The target was a Rieske domain-containing protein from Alphaproteobacteria.

Target sequence: MTQTGPVQENAQDHNPNNLPMRVAAVYERVIDASLARAWENVLDWEHLPHLHDSSFSSLELEEAGQWGWRARTKGVPEETSPETLIELVVDRPHSRYVSRTLAGGLPGMEIWTHFAKADERTTQIKVEFHIPHVDEDGAAKLGEIMLGLYETLWDEDERMMVERQEALDAKSKSSNTDQPQEIDLGMADALANKLPLTIELEGRPVNIVKINDRFHAYAAECPHMLAPLSDVPVDQEGCITCPWHGYRFDIRTGEVTNDKDLSLTPGFKVTLTEQHHVIVSRQ

Starting minibinder: MSEKKAEKQIKNLIELFEDEIKKNDPSFFSKSSLQWFLFIIYSSTDSKSAKKAIKKVAKKVNKE

Predicted structure:
Amino acid sequence: MTQTGPVQENAQDHNPNNLPMRVAAVYERVIDASLARAWENVLDWEHLPHLHDSSFSSLELEEAGQWGWRARTKGVPEETSPETLIELVVDRPHSRYVSRTLAGGLPGMEIWTHFAKADERTTQIKVEFHIPHVDEDGAAKLGEIMLGLYETLWDEDERMMVERQEALDAKSKSSNTDQPQEIDLGMADALANKLPLTIELEGRPVNIVKINDRFHAYAAECPHMLAPLSDVPVDQEGCITCPWHGYRFDIRTGEVTNDKDLSLTPGFKVTLTEQHHVIVSRQ
Amino acid sequence: MSEKKAEKQIKNLIELFEDEIKKNDPSFFSKSSLQWFLFIIYSSTDSKSAKKAIKKVAKKVNKE
């Protein structure tokens, strides 16, 4: 059975025992991301078990929309962490959102996040942890734990938002040419000593690696949201996994290898000349 | 976070749980809530010894 819209909208405040609430802690931060990137991040439930995999082992979505989302989550490690049902509801007129624990965890706990534009590329955040039925001493102890978690989560979120904006900026400035571009990377032996290497081809980043005595080239940006892939290691199966949303790609073919719907593009051709130079071009 | 800080948070959490059970309505701070906070500390530390301690505490809580 599917609930249409947020449970918070269809019931009281989701404090089922009408417990008194205490603000246990306040977390304040100025992040190097625009308000637009911040709102994009809030609605992106998919990144939780991937970007935040140190904190979330799984997420099972119940419902999502322009209003927010509701999901069942588990922490780490998966085998012993209790399942928690969380609902996040946006309130754009008041420039905030509220995450409420509906079941598991600490039921009735609310996390209020307020956004204020600081400038075109920075946002002030203020996070309040509202905990039901706790005295001042208990609130302080539980609040300290929540502050530690939120420092980690916001570090991960800000890094993603900064990288996302940088990729968007670079894409808007890249040169647009109809002619294929190729680049001579020099002598194979010299190149091999520098690998892995990220180059720029037709204005976009391309990774060069050597696997089993063959050179390979692949796009160094995830096709989903432009996550940088230059520092993502190639595993023993010849695949990379994007840290934002978990897309896994075979770097030799560009094909997505897990249950996702976007493949790594464009493809590249790598050839070795008679003079032992490595030439890379777009396919 | 450091091992020392994680151990302090674990100790504080256990004491809070014991106090809340004895003095307050335990329905708001259940075994599940204690375990949930324990695993938040788990995710917030790089210390292998702290993580091991959390698993031991969580196992004892389930037993009781």
């Amino acid at each position: 059975m599917t609930q249409t819209g947020p449970v918070q909208e269809n019931a009281q405040d989701h404090n089922p025992n009408n417990l008194p609430m205490r603000v246990a802690a306040v977390y304040e931060r100025v992040i190097d991301a625009s308000l637009a990137r911040a709102w994009e991040n809030v609605l992106d439930w998919e990144h939780l078990p991937h970007l935040h995999d140190s904190s979330f082992s799984s997420l099972e979505l119940e419902e999502a929309g322009q209003w927010g989302w509701r999901a069942r989550t588990k922490g780490v490690p998966e085998e012993t962490s209790p399942e928690t049902l969380i609902e996040l509801v946006v309130d754009r007129p008041h420039s905030r959102y509220v995450s409420r624990t509906l079941a598991g965890g600490l039921p009735g706990m609310e996390i209020w996040t307020h956004f204020a534009k600081a400038d075109e590329r920075t946002t002030q955040i203020k996070v309040e942890f509202h905990i039901p039925h706790v005295d001042e001493d208990g609130a302080a102890k539980l609040g300290e734990i929540m502050l530690g978690l939120y420092e980690t989560l916001w570090d991960e979120d800000e890094r993603m938002m900064v990288e996302r904006q940088e990729a968007l900026d670079a894409k808007s400035k890249s040169s647009n040419t109809d002619q294929p571009q190729e680049i001579d990377l020099g002598m194979a032996d010299a190149l091999a000593n520098k690998l892995p290497l990220t180059i720029e081809l037709e204005g976009r980043p391309v990774n060069i690696v050597k696997i089993n005595d063959r050179f390979h080239a692949y796009a160094a940006e995830c096709p989903h949201m432009l996550a940088p892939l230059s520092d993502v290691p190639v595993d023993q199966e010849g695949c990379i996994t994007c840290p934002w949303h978990g897309y896994r790609f075979d770097i030799r073919t560009g094909e997505v290898t897990n249950d996702k719907d976007l493949s790594l593009t464009p493809g590249f051709k790598v050839t070795l000349t008679e003079q032992h130079h490595v030439i890379v071009s777009r396919q | 976070m450091s091992e020392k800080k994680a151990e302090k948070q674990i100790k504080n959490l256990i004491e809070l749980f014991e106090d809340e059970i004895k003095k307050n309505d335990p329905s708001f701070f259940s075994k599940s809530s204690l375990q949930w906070f324990l695993f938040i500390i788990y995710s917030s530390t790089d210390s292998k010894s702290a993580k091991k301690a959390i698993k031991k505490v969580a196992k004892k809580v389930n037993k009781e």

All structures and binding effects described here were predicted by computation, and none was measured.

The first variant combined N12T, L13M and I40L. In the starting design, binder N12 touched target K141, L13 touched target I145, and I40 lay against target I145 and L149. The edits were predicted to diminish binding greatly, so the starting design remained the template, the best design so far and the basis for further edits. T12 and M13 made no stable contact, and L40 traded target L149 for M146, suggesting that even similar hydrophobic side chains fitted differently here.

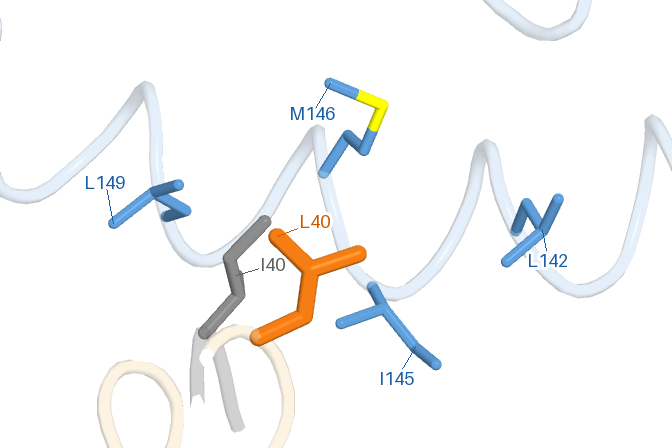
Binder edit I40L, old side chain gray and new one orange, with target I145, M146 and L149 in blue. Only one of the repeated predictions is pictured each time, with dashes for its possible hydrogen bonds; only those that persist from model to model count as bonds in the text.

Next came K8R, F39M and S44I. Binder K8 had no stable partner, F39 rested on target P77, T80 and S81, and S44 grazed target G148 and L149. The modelled interaction got stronger, and this variant became the template. R8 formed a salt bridge with target E144, M39 kept the same partners, and I44 packed against target G148 and L149. The charge pair and added nonpolar contact plausibly contributed, though neither was tested alone.

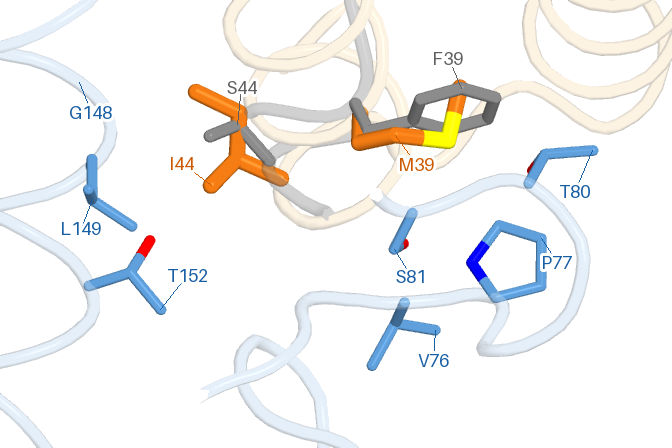
Binder edits F39M and S44I with target P77, T80, S81, G148 and L149.

K22A, F28E and W36M replaced a lysine without stable contacts and two aromatics: F28 lay on target L106 and I131 to H133, and W36 on target P82, G105, L106, M109 and M146. Predicted binding was about unchanged, and the template was kept. A22 and E28 had no steady partners, while M36 retained target G105 and L106. New hydrogen bonds to the backbone of target G105 may have offset the lost packing.

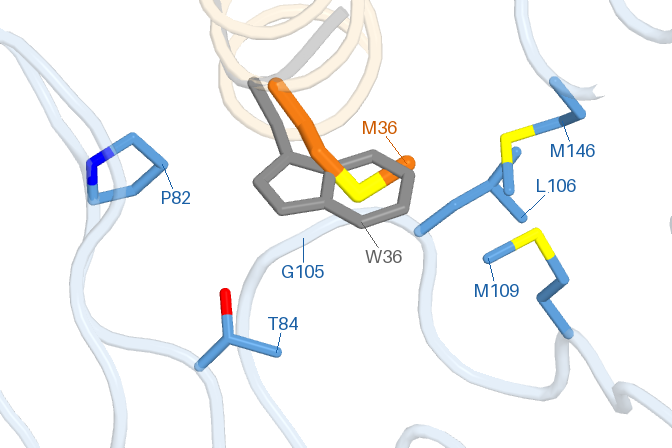
Binder edit W36M with target P82, G105, L106, M109 and M146.

F28M, F29N and S33D altered the binder loop and nearby helix 2. F28 and F29 together covered target L106, I131 to V134 and L142, while S33 hydrogen-bonded to the backbone of target G105. This set was expected to hurt binding badly and was dropped. The binder could not be placed reliably, leaving no contacts to explain the result.

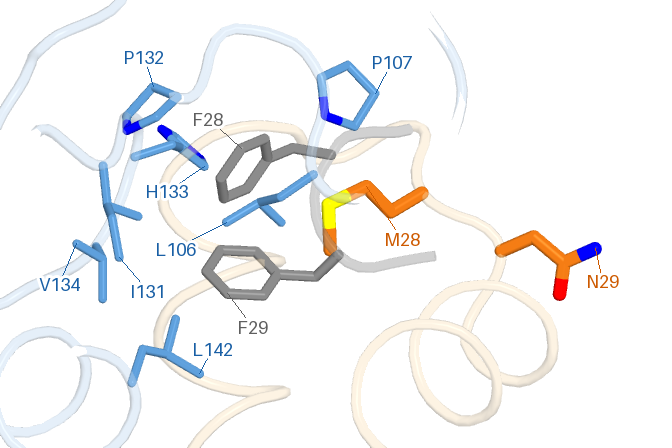
Binder edits F28M and F29N, laid onto the template's pose, with target L106, H133, V134 and L142.

Another variant carried F17W, I41E and S43T. Binder F17 had brushed target L142, I41 had packed against target I145, and S43 had skimmed target S54, S55 and L149. The modelled interaction got weaker, and the template stood. T43 gained a hydrogen bond to the backbone of target S54, but W17 had no stable contact. E41 put a charge against the target's nonpolar I145, a likely cost.

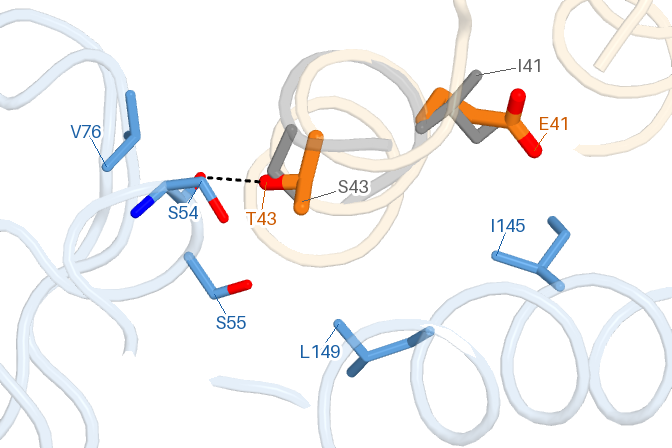
Binder edits S43T and I41E with target S54, S55 and I145.

I41F and S43Y changed the same contacts with target I145 and the S54 region, alongside K55Y at a lysine salt-bridged to target E79. Together they were predicted to impair binding severely and were not kept. F41 still met target I145, Y43 hydrogen-bonded to target E156, and Y55 to target E79. The salt bridges from binder positions 8 and 55 disappeared, however, so the larger rings may have shifted the binder.

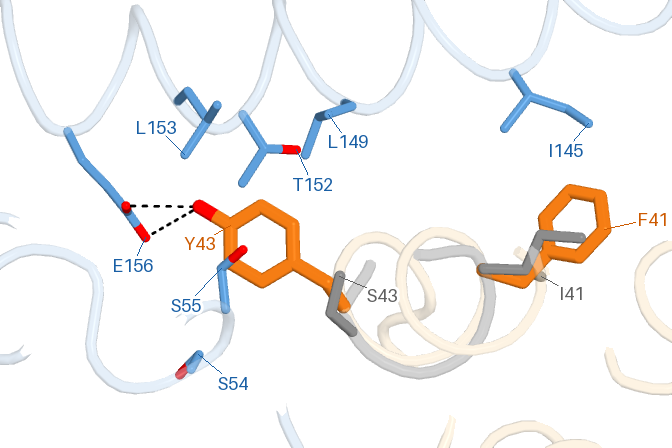
Binder edits S43Y and I41F with target S54, S55, I145, T152 and E156.

S33I, I41Y and S43A replaced the hydrogen-bond partner of target G105, a contact with target I145 and a light touch near target S55. A steep fall in predicted binding ruled the variant out. No dependable pose emerged, so the cause remained unclear.

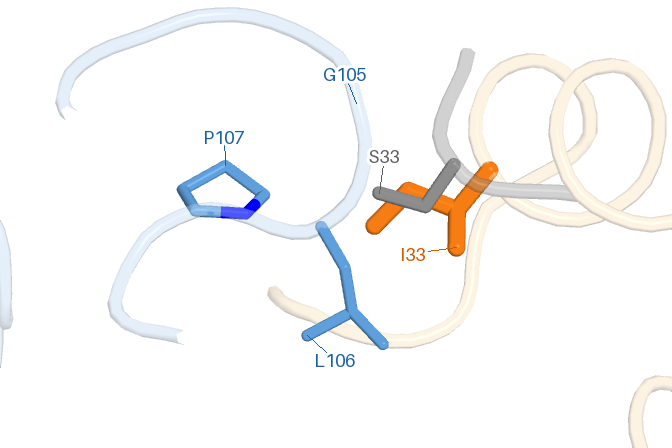
Binder edit S33I with target G105, L106 and P107.

With N12T, S33H and I44T, the affected contacts were to target K141, the G105 backbone, and G148 and L149, respectively. The modelled interaction became far weaker, leaving the template in place. T12 still touched target K141, H33 met target L106 without the hydrogen bond, and T44 kept only target L149. Losing both that bond and some nonpolar packing probably mattered.

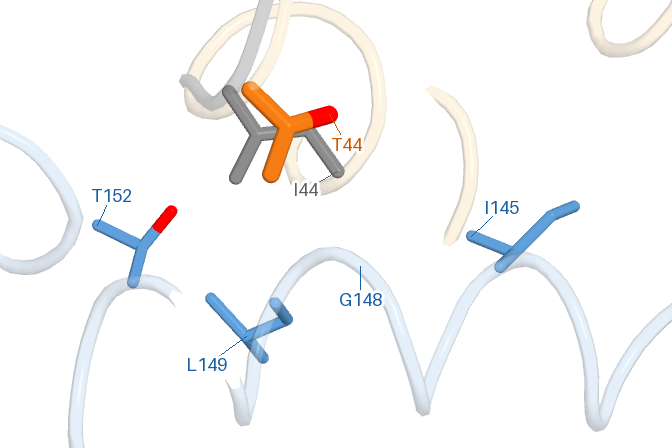
Binder edit I44T with target I145, G148, L149 and T152.

L13Y, F37L and Y42R followed. Binder L13 had touched target I145, F37 had nestled among target L106, L142, I145 and M146, and Y42 had covered target V76 and P77. The edits were predicted to diminish binding sharply and were discarded. The pose was too uncertain to interpret, although removing two rings from nonpolar surfaces could have been costly.

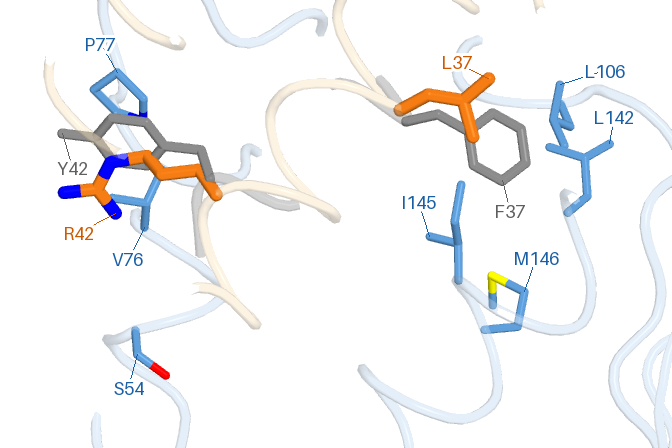
Binder edits F37L and Y42R with target V76, P77, L106, L142, I145 and M146.

R8M, N12M and F29L changed the residues that paired with target E144, touched target K141, and lay on target H133, V134 and L142. They were expected to hurt binding and were not adopted. M8 had no stable partner, M12 stayed on target K141, and L29 kept only target V134. The missing salt bridge and reduced loop packing were both plausible causes.

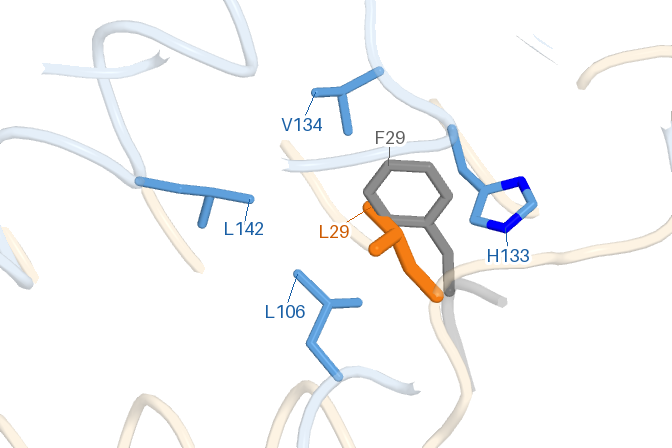
Binder edit F29L with target H133, V134 and L142.

Before the edits K5R, L13E and S33R, binder K5 grazed target E144, L13 sat on target I145, and S33 bonded to target G105. Predicted binding dropped heavily, so the template was retained. Without a trustworthy pose, no contact could be blamed, though a glutamate would be expected to suit target I145 poorly.

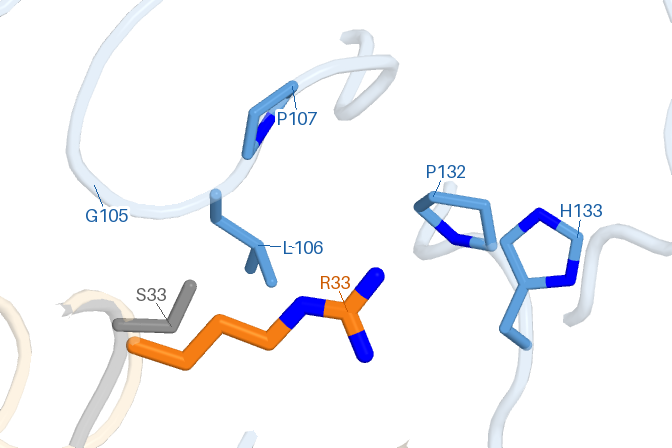
Binder edit S33R with target G105, L106 and P107.

F28E and W36M returned with F29K, replacing three rings that spanned the target from P82 and L106 to H133, L142 and M146. The modelled interaction was about as strong as before, and the template stayed. E28 had no stable contact, K29 brushed target G105 and P107, and M36 lay on target G105, L106 and M109. Binder S32 and S33 again gained hydrogen bonds to target G105, perhaps compensating.

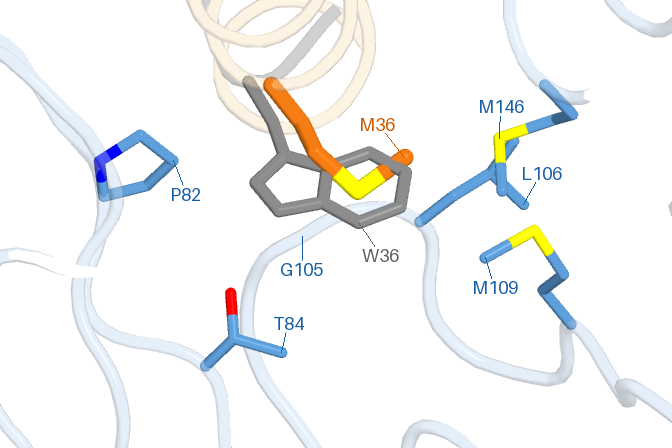
Binder edit W36M with target G105, L106 and M109.

S32V, W36L and S43L altered the tryptophan lying against target M109 and M146, plus serines that lightly touched target P82 and the S55 region. The variant was predicted to impair binding greatly and was set aside. Its placement was uncertain, so contacts offered no explanation.

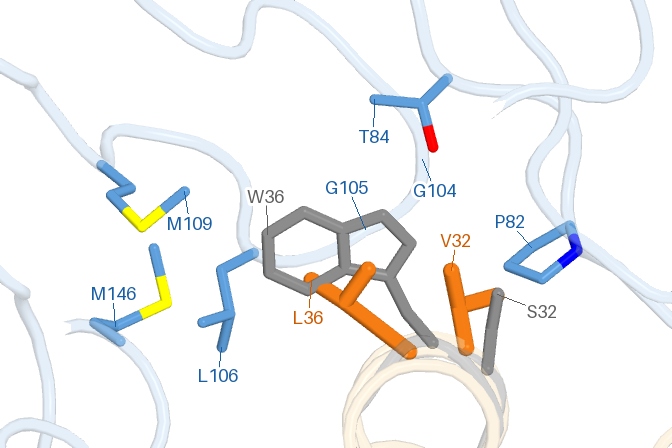
Binder edits W36L and S32V with target P82, G105, M109 and M146.

Q9K, N24H and W36S involved that same tryptophan, an asparagine without stable contacts, and a glutamine that bonded to target E144 and touched target I145. The modelled interaction weakened greatly, and the edits were dropped. H24 reached target H133, but K9 had no steady partner, S36 made only glancing contact, and binder R8 lost its salt bridge. Serine was probably too small to fill the tryptophan's space.

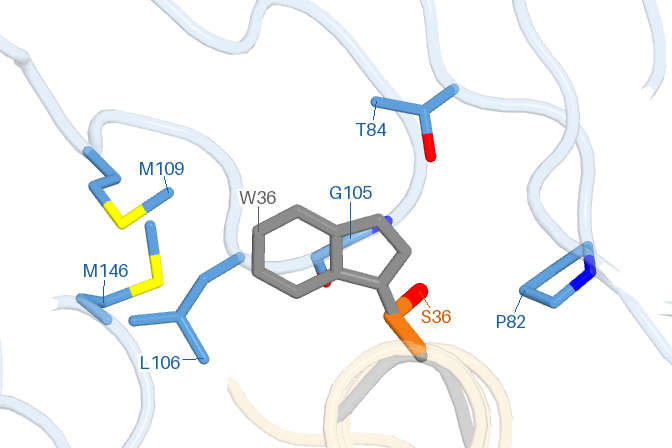
Binder edit W36S with target P82, T84, G105, M109 and M146.

Q9H, M39S and K48E came next. Binder Q9 had contacted target E144 and I145, M39 had rested on target P77, T80 and S81, and K48 had no stable partner. The combination was predicted to improve binding and became the template. H9 packed against target E144 and I145, S39 hydrogen-bonded to the backbone of target V76, and E48 remained unengaged. Binder S32 and S33 also gained bonds to target G105, so bonding to the target's loop backbones may have outweighed the lost packing.

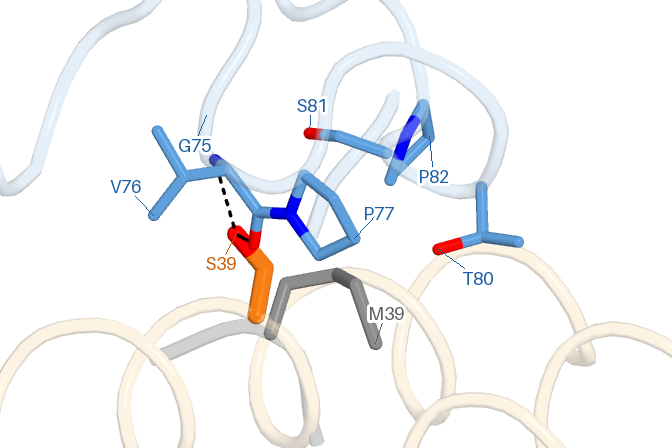
Binder edit M39S with target V76, P77, T80 and S81.

N12D, K22S and N62I changed a contact with target K141, a residue without stable partners, and one that grazed target E79 and T80. They were expected neither to help nor to hurt appreciably and were not carried forward. D12 still touched target K141, S22 stayed unengaged, and I62 settled against target T80, apparently to little net effect.

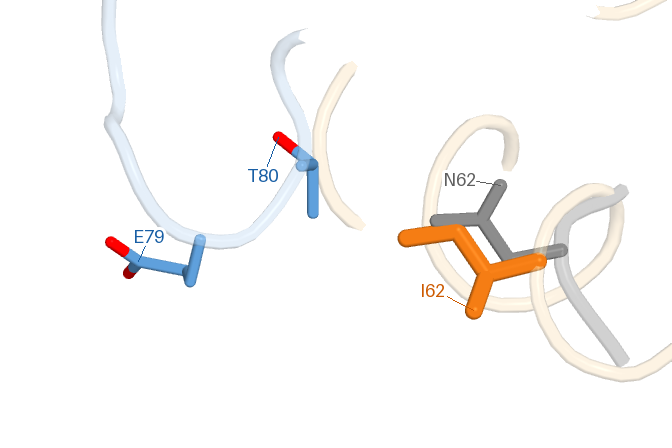
Binder edit N62I with target E79 and T80.

F29L, W36E and I41N replaced residues lying on target L142, on target P82, G105, M109 and M146, and on target I145. The modelled interaction got much weaker, and the template was kept. L29 and N41 made only faint contact, while E36 bonded to target T84 but left target M109 and M146. New polar bonds apparently could not replace the hydrophobic packing.

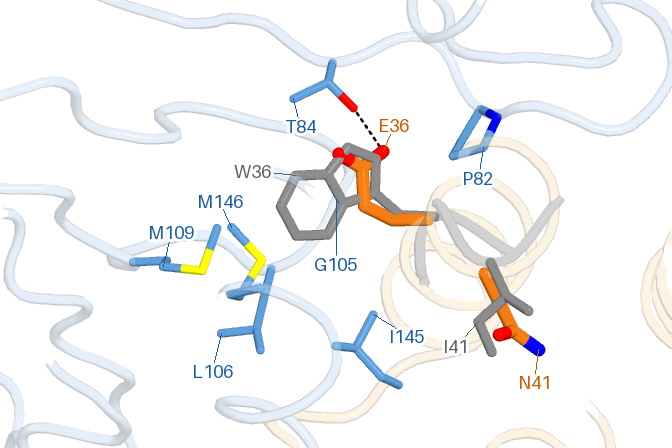
Binder edits W36E and I41N with target T84, G105, M109, I145 and M146.

The best design overall carried K8R, Q9H, F39S (by way of M39), S44I and K48E, and was predicted to bind better than the start: MSEKKAERHIKNLIELFEDEIKKNDPSFFSKSSLQWFLSIIYSITDSESAKKAIKKVAKKVNKE

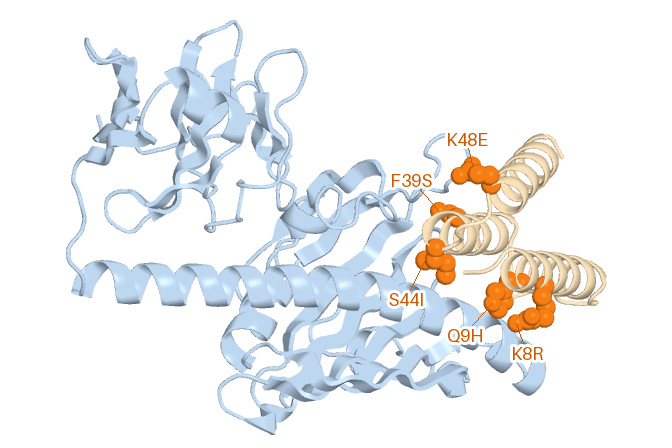
The final complex, with the target pale blue, the binder pale orange and side chains that differ from the start as orange spheres.

The predictions favored nonpolar cover for target L106, M109, L142, I145, M146 and L149, supplied largely by binder L13, L16, W36, F37, I40, I41 and I44. Around this core they favored arginine at binder position 8 opposite target E144, histidine at 9, and serines at 32, 33 and 39 that bonded to the backbones of target G105 and V76. Binder F28 and F29 added packing but were replaceable in variants carrying W36M.

Since edits always came in groups, these preferences remain inferences. The predictions favored avoiding leucine, serine or glutamate at binder position 36, and leaving binder L13, S33, I41 and S43 alone, as every variant that replaced one of them weakened the modelled interaction.